The target, a peptidase M15C domain-containing protein from Acidobacteriota (possibly just one domain of it): MSQSLGADAVAPTRVITPPHGLDQIVTTFGNIFDYIREDHTLDPEWQAEALQQVPLPFALPLSWDRSRTVQRISCHKLLAQTCADIFLRIQSAGLQGQTTSFGGCFAFRPQRTGAKLSTHAWGIALDLNPESNAQGTAGNMNPRVVAIFKEVGFAWGGEWQGSKRDPMHFQFCTGY

The starting binder, a nanobody (VHH): EVQLVESGGGLVQAGGSLRLSCVASGITIKIHILAWYRQPPGNERDWVATIFAGFEYYADSVKGRFTVSRDNAKNTLYLQMNSLEPEDTATYYCWDQRHEIWGQGTLVTVSS

Predicted starting complex, target first:
Amino acid sequence: MSQSLGADAVAPTRVITPPHGLDQIVTTFGNIFDYIREDHTLDPEWQAEALQQVPLPFALPLSWDRSRTVQRISCHKLLAQTCADIFLRIQSAGLQGQTTSFGGCFAFRPQRTGAKLSTHAWGIALDLNPESNAQGTAGNMNPRVVAIFKEVGFAWGGEWQGSKRDPMHFQFCTGY
Amino acid sequence: EVQLVESGGGLVQAGGSLRLSCVASGITIKIHILAWYRQPPGNERDWVATIFAGFEYYADSVKGRFTVSRDNAKNTLYLQMNSLEPEDTATYYCWDQRHEIWGQGTLVTVSS
């Protein structure tokens, strides 16, 4: 037996599998619907229990106020290391110039064109460069940035069809 | 048992108005994400309007003509439809995301 053991002999860091559909999102990332108050506001305990601040290795301008930058983002705690790794890999690849602005991660709102709660409400979605990657367009998201997100399990909205195409948007789920 | 029951559909002339109701039982609509969809004859269901928290969201094709609202005391979701066009002809459904349930639908026919 002359062949060395392959990658399957290495015990990598635990990886969360992207959930498929609402039931698995709720099971994996939490049942946000239990946190909607009778006055239609979100119980702040949702954010306290589900989200974590993630430091970024470089500053990102905010897409809604380009004079301001952030060096931390709020995402689901189970994806905190994954999100940090994404931005470290972007920096290591010299791709910081391809991340021109931060469009958000956590947001408690429905999808703009439908009835479903946005995946941003679980803190499992990230928008980058919305100024050049509007929904319904091809956008200009750098393919290496896309590859970095996909390698850790994010789906890219730029592959969606027709008016749903959303090249700014990355989410850690499918079937939603 | 969780149910959504629509009513208020019917035949109406173009330019007219209708008000649809969706009565919920087994859930409290006050704390749910609720929406109206419609299915034109021979077509797929299309999103119409959503009421979420204190906000209302509308498909472009109905903005300015339709208004979604709710009456928490009656556990009822409403869709006020004004300036109706023949293209609004469809079976209208209410939908609740939390439980992923649909009502039975109510038919709206808009004649020219």
């Amino acid at each position: 037996m002359s062949q060395s053991l392959g990658a399957d002999a290495v015990a990598p860091t635990r990886v969360i599998t992207p959930p498929h559909g609402l039931d698995q999102i709720v099971t994996t990332f939490g049942n946000i619907f239990d946190y909607i108050r009778e006055d239609h506001t979100l119980d702040p305990e949702w954010q306290a229990e589900a989200l974590q601040q993630v430091p970024l290795p470089f500053a990102l301008p905010l897409s809604w106020d380009r004079s301001r930058t952030v060096q931390r983002i709020s995402c689901h705690k189970l994806l905190a290391q994954t999100c940090a790794d994404i931005f470290l890999r972007i920096q290591s690849a010299g791709l910081q110039g391809q991340t021109t602005s931060f469009g958000g991660c956590f947001a408690f709102r429905p999808q703009r064109t439908g009835a479903k709660l946005s995946t941003h409400a679980w803190g499992i979605a990230l928008d980058l460069n919305p100024e050049s990657n509007a929904q319904g367009t091809a956008g200009n998201m750098n393919p290496r940035v896309v590859a970095i997100f996909k390698e850790v399990g994010f789906a890219w909205g730029g592959e969606w069809q027709g008016s749903k195409r959303d090249p700014m948007h990355f989410q850690f789920c499918t079937g939603y | 048992e969780v149910q959504l029951v629509e009513s208020g559909g019917g035949l109406v002339q173009a330019g007219g108005s209708l008000r649809l109701s969706c009565v919920a039982s087994g859930i409290t609509i006050k704390i749910h994400i609720l929406a109206w969809y419609r299915q034109p004859p021979g077509n797929e269901r299309d999103w119409v309007a959503t009421i979420f928290a204190g906000f209302e969201y509308y498909a472009d094709s109905v903005k300015g003509r339709f208004t979604v609202s709710r009456d928490n005391a009656k556990n009822t979701l409403y869709l006020q439809m004004n300036s109706l066009e023949p293209e609004d002809t469809a079976t209208y459904y209410c939908w609740d995301q939390r439980h992923e349930i649909w009502g039975q639908g109510t038919l709206v026919t808009v004649s020219s």

The site on the target consists mainly of loops, notably the stretches from I36 to H40 and from F108 to L117, along with Y176. Helices contribute L22, D23, F33 and D34. Residues are numbered sequentially along each chain, with no antibody numbering scheme. All structures and binding effects described here are computed, and none is measured. Each design is compared with the template, the best sequence up to that point, which is initially the starting nanobody.

The first swap is Q97→N in the binder's CDR3, and the modelled interaction gets weaker. Q97 lies against the target's F33, K116 and L117 and hydrogen bonds to both the L117 backbone and Y176. Asparagine retains the K116 contact and the backbone bond but gives up the rest. It carries the same amide on a chain one carbon shorter, so the likely problem is reach.

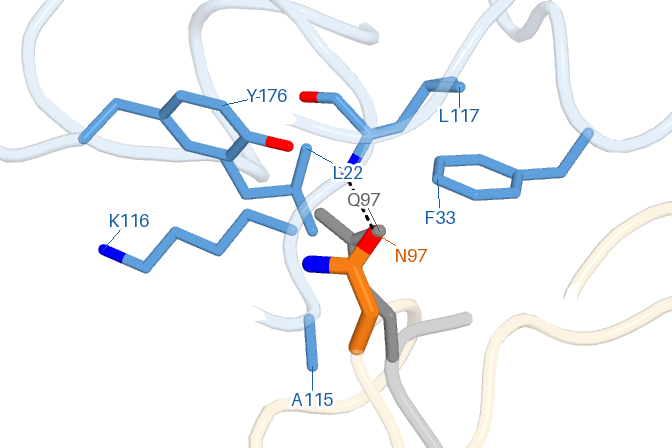
Q97→N near target K116, L117 and Y176, with the old side chain in gray, the new one in orange and target residues in blue. The close-ups each come from a single predicted structure, whose polar contacts are dashed; the discussion ignores those that don't recur across predictions.

In CDR1, I31→E brings a large predicted loss. The original isoleucine rests against the target's E38, whereas the glutamate variant cannot be placed on the target with confidence. Replacing a hydrocarbon neighbour of E38 with a second negative charge plausibly causes repulsion.

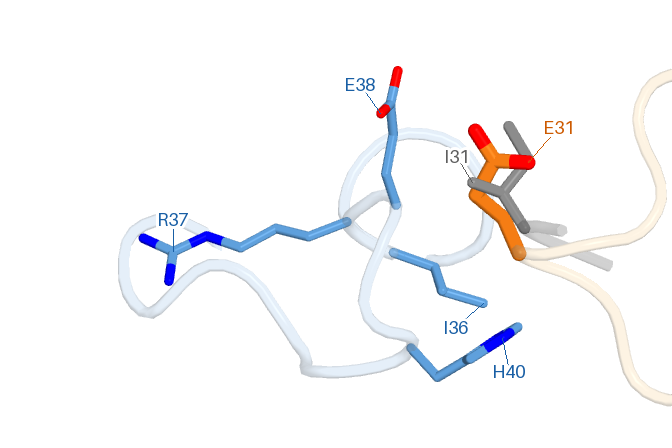
I31→E near target I36, R37, E38 and H40.

At the same position, I31→L comes out behind in the prediction. Leucine still touches target E38 and adds I36, but elsewhere the binder's R70 stops packing against H40, and Q97 leaves the target's F33. Moving the branch point of a side chain may be enough to disturb the fit some distance away.

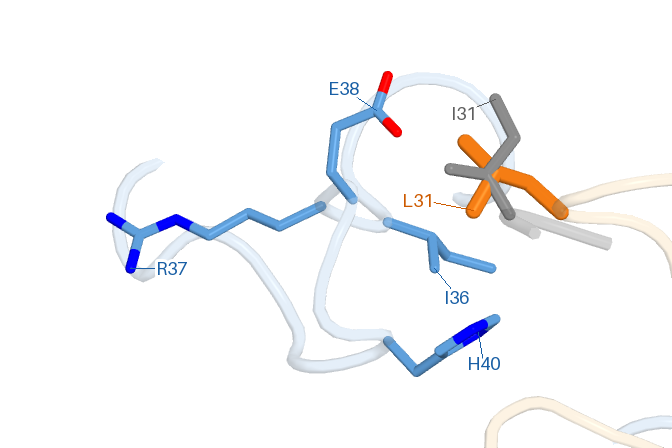
I31→L near target I36, R37, E38 and H40.

Another CDR1 swap, I33→Q, is predicted to be deleterious. I33 makes a hydrophobic contact with the target's L117, while glutamine finds no lasting partner. The salt bridge from binder R98 to target D34 also disappears. A polar amide seems a poor substitute for hydrocarbon beside this leucine.

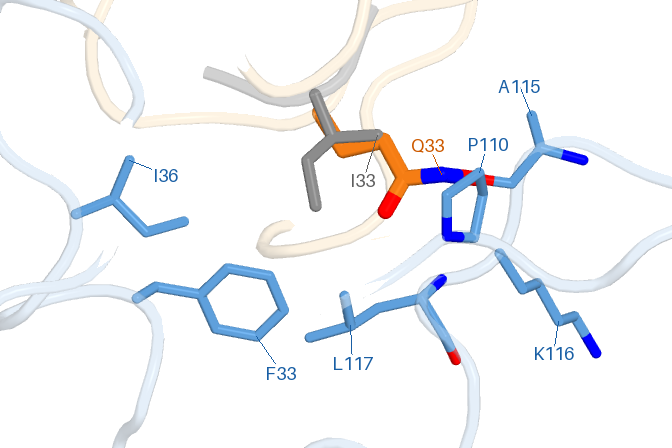
I33→Q near target F33, K116 and L117.

With F52→Y in CDR2, the modelled interaction gets much weaker. F52 sits among the target's F108, R109, P110 and L117, a largely nonpolar group. Tyrosine adds only a hydroxyl, yet no reliable binding arrangement emerges. There may be no room for that group, or no partner to compensate it for leaving water.

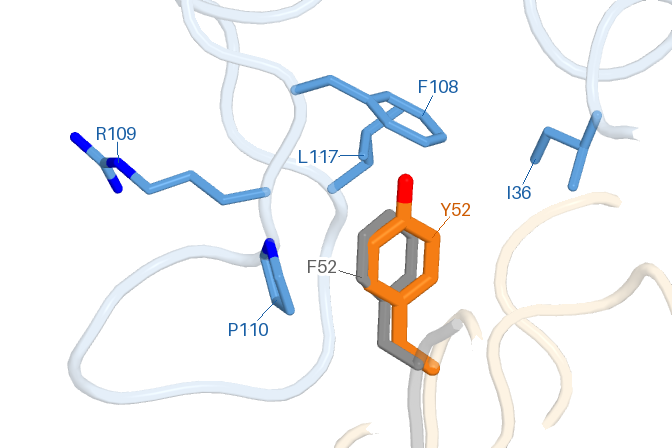
F52→Y near target F108, R109, P110 and L117.

In CDR3, W95→L is inferior by the score. The tryptophan covers the target's A115 and K116, and with leucine the position of the binder becomes uncertain. A broad, flat ring can probably cover this stretch of loop in a way that a smaller, branched side chain cannot.

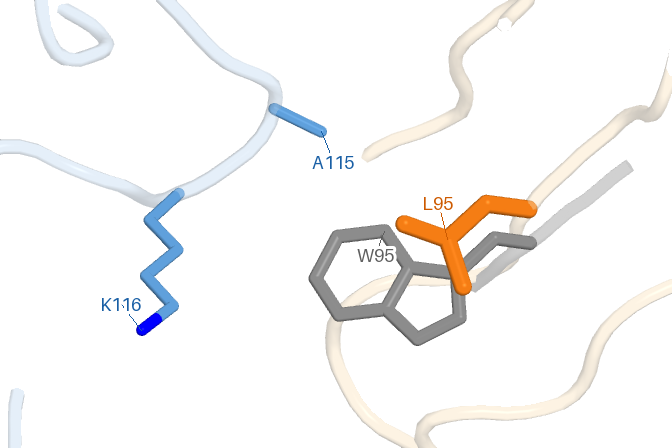
W95→L near target A115 and K116.

Back in CDR1, I31→Y falls far behind in the prediction. In place of isoleucine's contact with target E38, there is no dependable model of the complex to inspect. The ring may simply be too bulky. An acid, an isomer and an aromatic have each fared worse here, which suggests that both shape and chemistry matter.

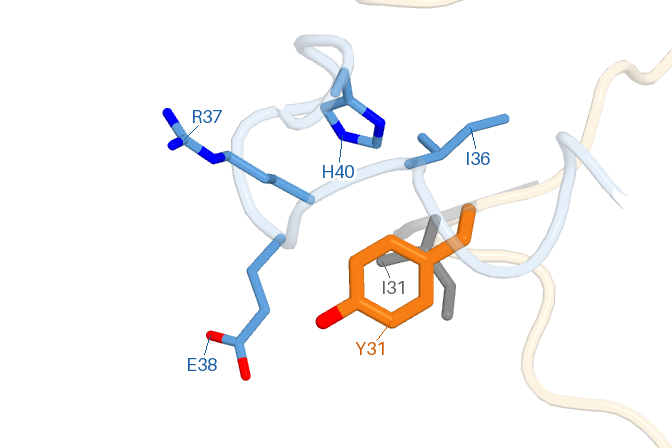
I31→Y near target I36, R37, E38 and H40.

The CDR2 swap Y57→L gives a predicted gain. Both side chains lie against the target's P110, so the differences are elsewhere. The binder's I31 and F52 now reach target I36, and T50 hydrogen bonds to the G114 backbone, while F52 loses R109 and Q97 loses the target's F33. The smaller leucine may preserve the nonpolar contact with proline while letting the binder settle differently. This design becomes the template.

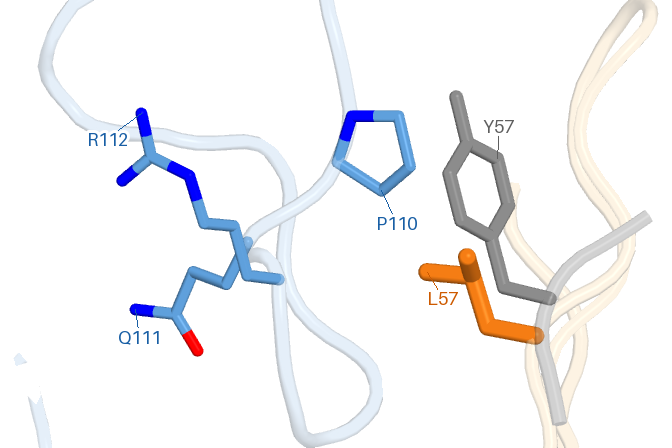
Y57→L near target P110, Q111 and R112.

F52→K is predicted to be strongly deleterious. In the template, the binder's F52 is surrounded by target I36, F108, P110 and L117, and the lysine variant yields no trustworthy placement. Putting a charge among these nonpolar residues is probably costly, and a thin, flexible chain cannot fill the space of a ring.

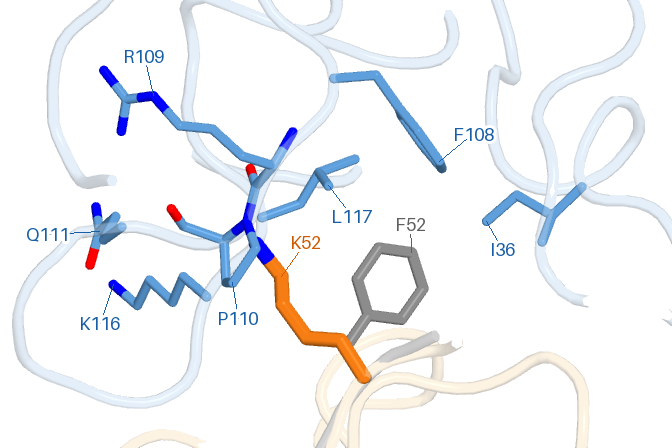
F52→K, with the variant laid onto the earlier design's pose, near target I36, F108, P110 and L117.

F52→Y, this time in the presence of L57, produces a large predicted loss. Phenylalanine's contacts with target I36, F108, P110 and L117 again give way to an uncertain complex. The same result on two templates supports the inference that this patch wants a ring with no polar group attached.

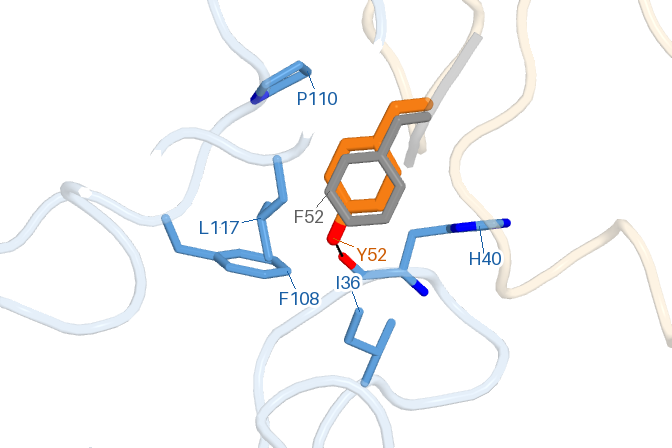
F52→Y near target I36, F108, P110 and L117.

With I33→L in CDR1, the modelled interaction gets stronger. Leucine keeps isoleucine's contact with target L117 and adds K116, whose side chain has a long hydrocarbon portion. The binder's framework and CDR2 also meet this loop differently. A35, Y37 and T50 leave target A115, while T50 and L57 touch G114 and W47 hydrogen bonds to its backbone. Leucine's shape appears to suit the loop better, and it joins L57 in the template.

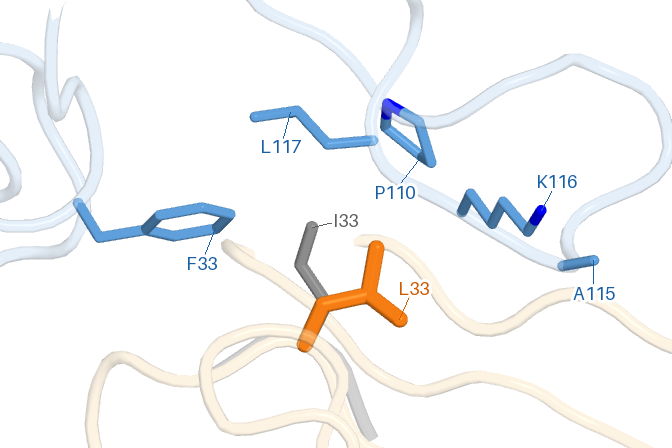
I33→L near target A115, K116 and L117.

L33→Q is far inferior by the score. Where leucine rests against target K116 and L117, glutamine touches A115 and K116 and hydrogen bonds to the backbone of all three. The binder's Y37, T50 and W95 gain contact with A115, but the G114 contacts that arrived with leucine vanish. New hydrogen bonds are no guarantee of improvement: they replace bonds to water, and here they apparently fail to make up for the lost packing.

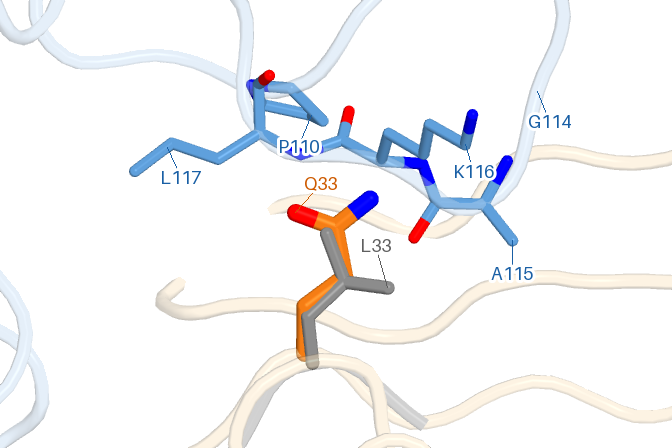
L33→Q near target G114, A115, K116 and L117.

The paired CDR2 swap A53→L + G54→R comes out ahead in the prediction. Alanine touches only the target's H40, whereas leucine extends to I36 and F108 as well. Position 54 stays peripheral, with glycine grazing H40 and arginine grazing D39 and H40. Meanwhile, the binder's K30 stops packing against E38 and F52 leaves P110. The added hydrophobic contact is a plausible explanation, though a positive charge near the acidic D39 could also help. Neither swap is tested alone, so the credit cannot be divided, and both enter the template.

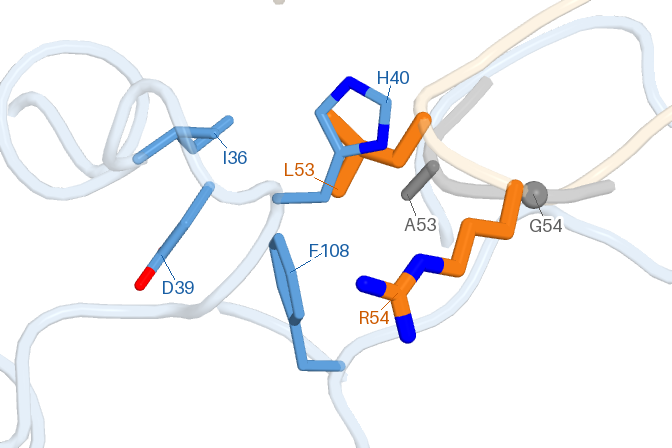
A53→L + G54→R near target I36, D39, H40 and F108.

Combining L33→F + W95→F, in CDR1 and CDR3, makes the modelled interaction much weaker. The new ring at binder position 33 keeps L117 but trades K116 for the target's F33 and I36. At position 95, tryptophan's contact with K116 shrinks to a faint brush with A115. The binder's I31 also loses I36, while A35 gains A115. Both swaps give up target K116, but this design cannot tell us which does the harm.

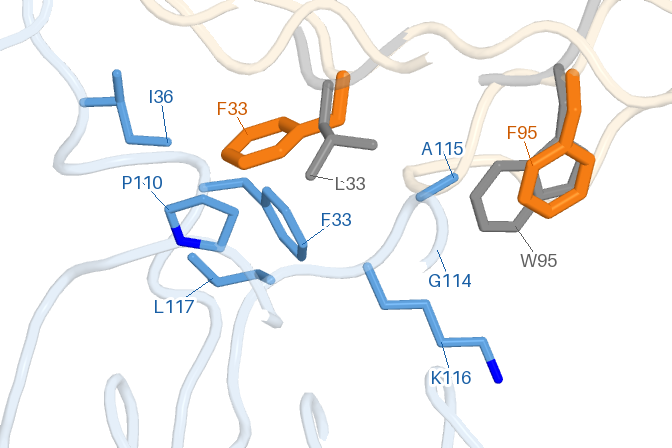
L33→F + W95→F near target F33, I36, A115, K116 and L117.

L33→F on its own results in a large predicted loss. The ring again meets the target's F33, I36 and L117 in place of leucine's K116 and L117. The binder's A35 and T50 gain A115, F52 exchanges I36 for R109, and F55 loses R109. The larger side chain may be crowding its neighbours out of position. This swap is enough to account for the previous result, which leaves the effect of W95→F unknown.

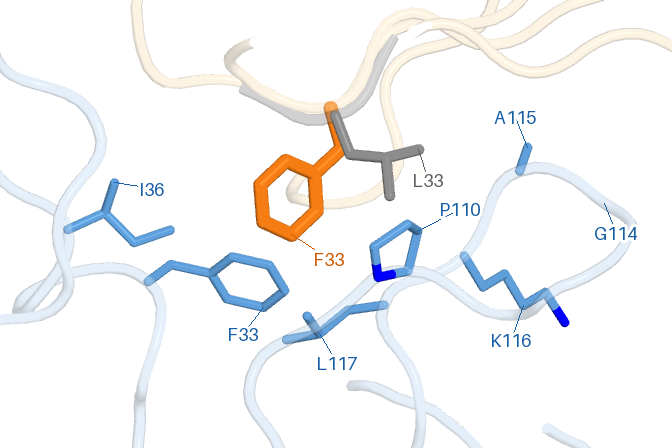
L33→F near target F33, I36, K116 and L117.

In CDR3, W95→Y + E100→I is predicted to be roughly neutral. Tyrosine touches target A115 instead of K116. Isoleucine keeps glutamate's contact with L22 and removes a negative charge close to the target's D23. Elsewhere, the binder's F52 gains P110 and Q97 gains L22, while I31 loses E38 and W47 loses A115. Relief of the charge repulsion might offset the cost of a smaller ring, or both swaps might matter little. The template stays as it is.

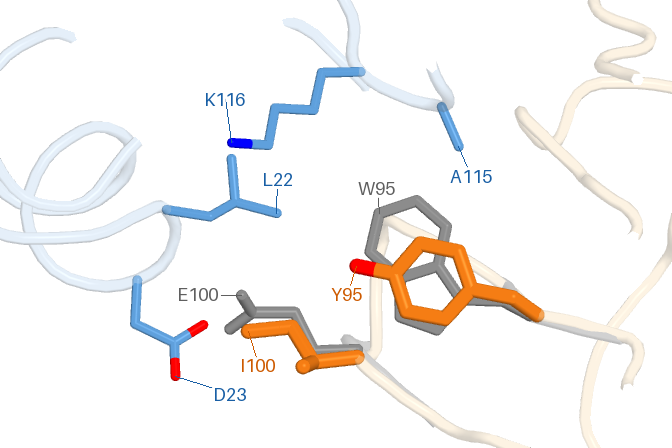
W95→Y + E100→I near target L22, D23, A115 and K116.

The best design overall therefore carries I33→L + A53→L + G54→R + Y57→L. It is far superior to the starting nanobody by the score, and its interface is predicted with confidence.

Its sequence: EVQLVESGGGLVQAGGSLRLSCVASGITIKIHLLAWYRQPPGNERDWVATIFLRFELYADSVKGRFTVSRDNAKNTLYLQMNSLEPEDTATYYCWDQRHEIWGQGTLVTVSS

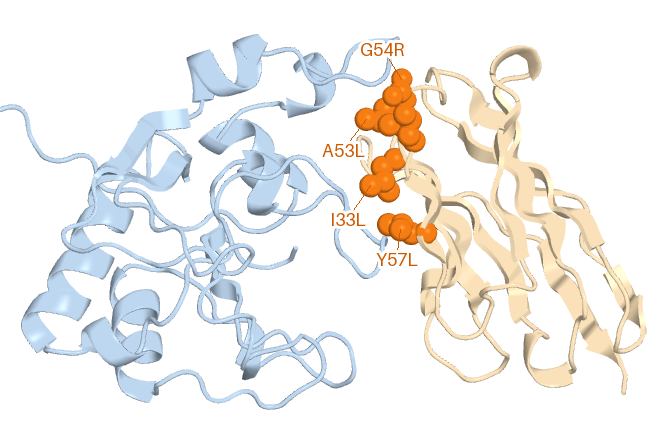
The whole final complex, with the target in pale blue, the binder in pale orange and the side chains that differ from the start as orange spheres.

For this target, the predictions favor a closely fitted hydrophobic centre. Binder position 52 needs phenylalanine's nonpolar ring against target I36, F108 and L117, and position 33 does best with leucine against K116 and L117. Isoleucine is preferred at binder position 31, beside target I36 and E38, and leucine at 57, against P110 and G114. Leucine at 53, touching target I36, H40 and F108, is favored together with arginine at 54.

Around that centre, the predictions favor glutamine at binder position 97, long enough to hydrogen bond to both the target's L117 backbone and Y176. They also favor a large aromatic at 95, with tyrosine tolerated in the company of isoleucine at 100. The binder's R98 salt bridge to D34, its hydrogen bonds from K30 and R70 to H40 and from T50 to G114, and its W47 and F55 contacts are worth keeping, although no swap tests them directly.

The choices to avoid, according to the predictions, are a hydroxyl or a positive charge at binder position 52, an amide or an aromatic ring at 33, an acid, a bulky ring or even leucine at 31, and the smaller leucine at 95 or asparagine at 97.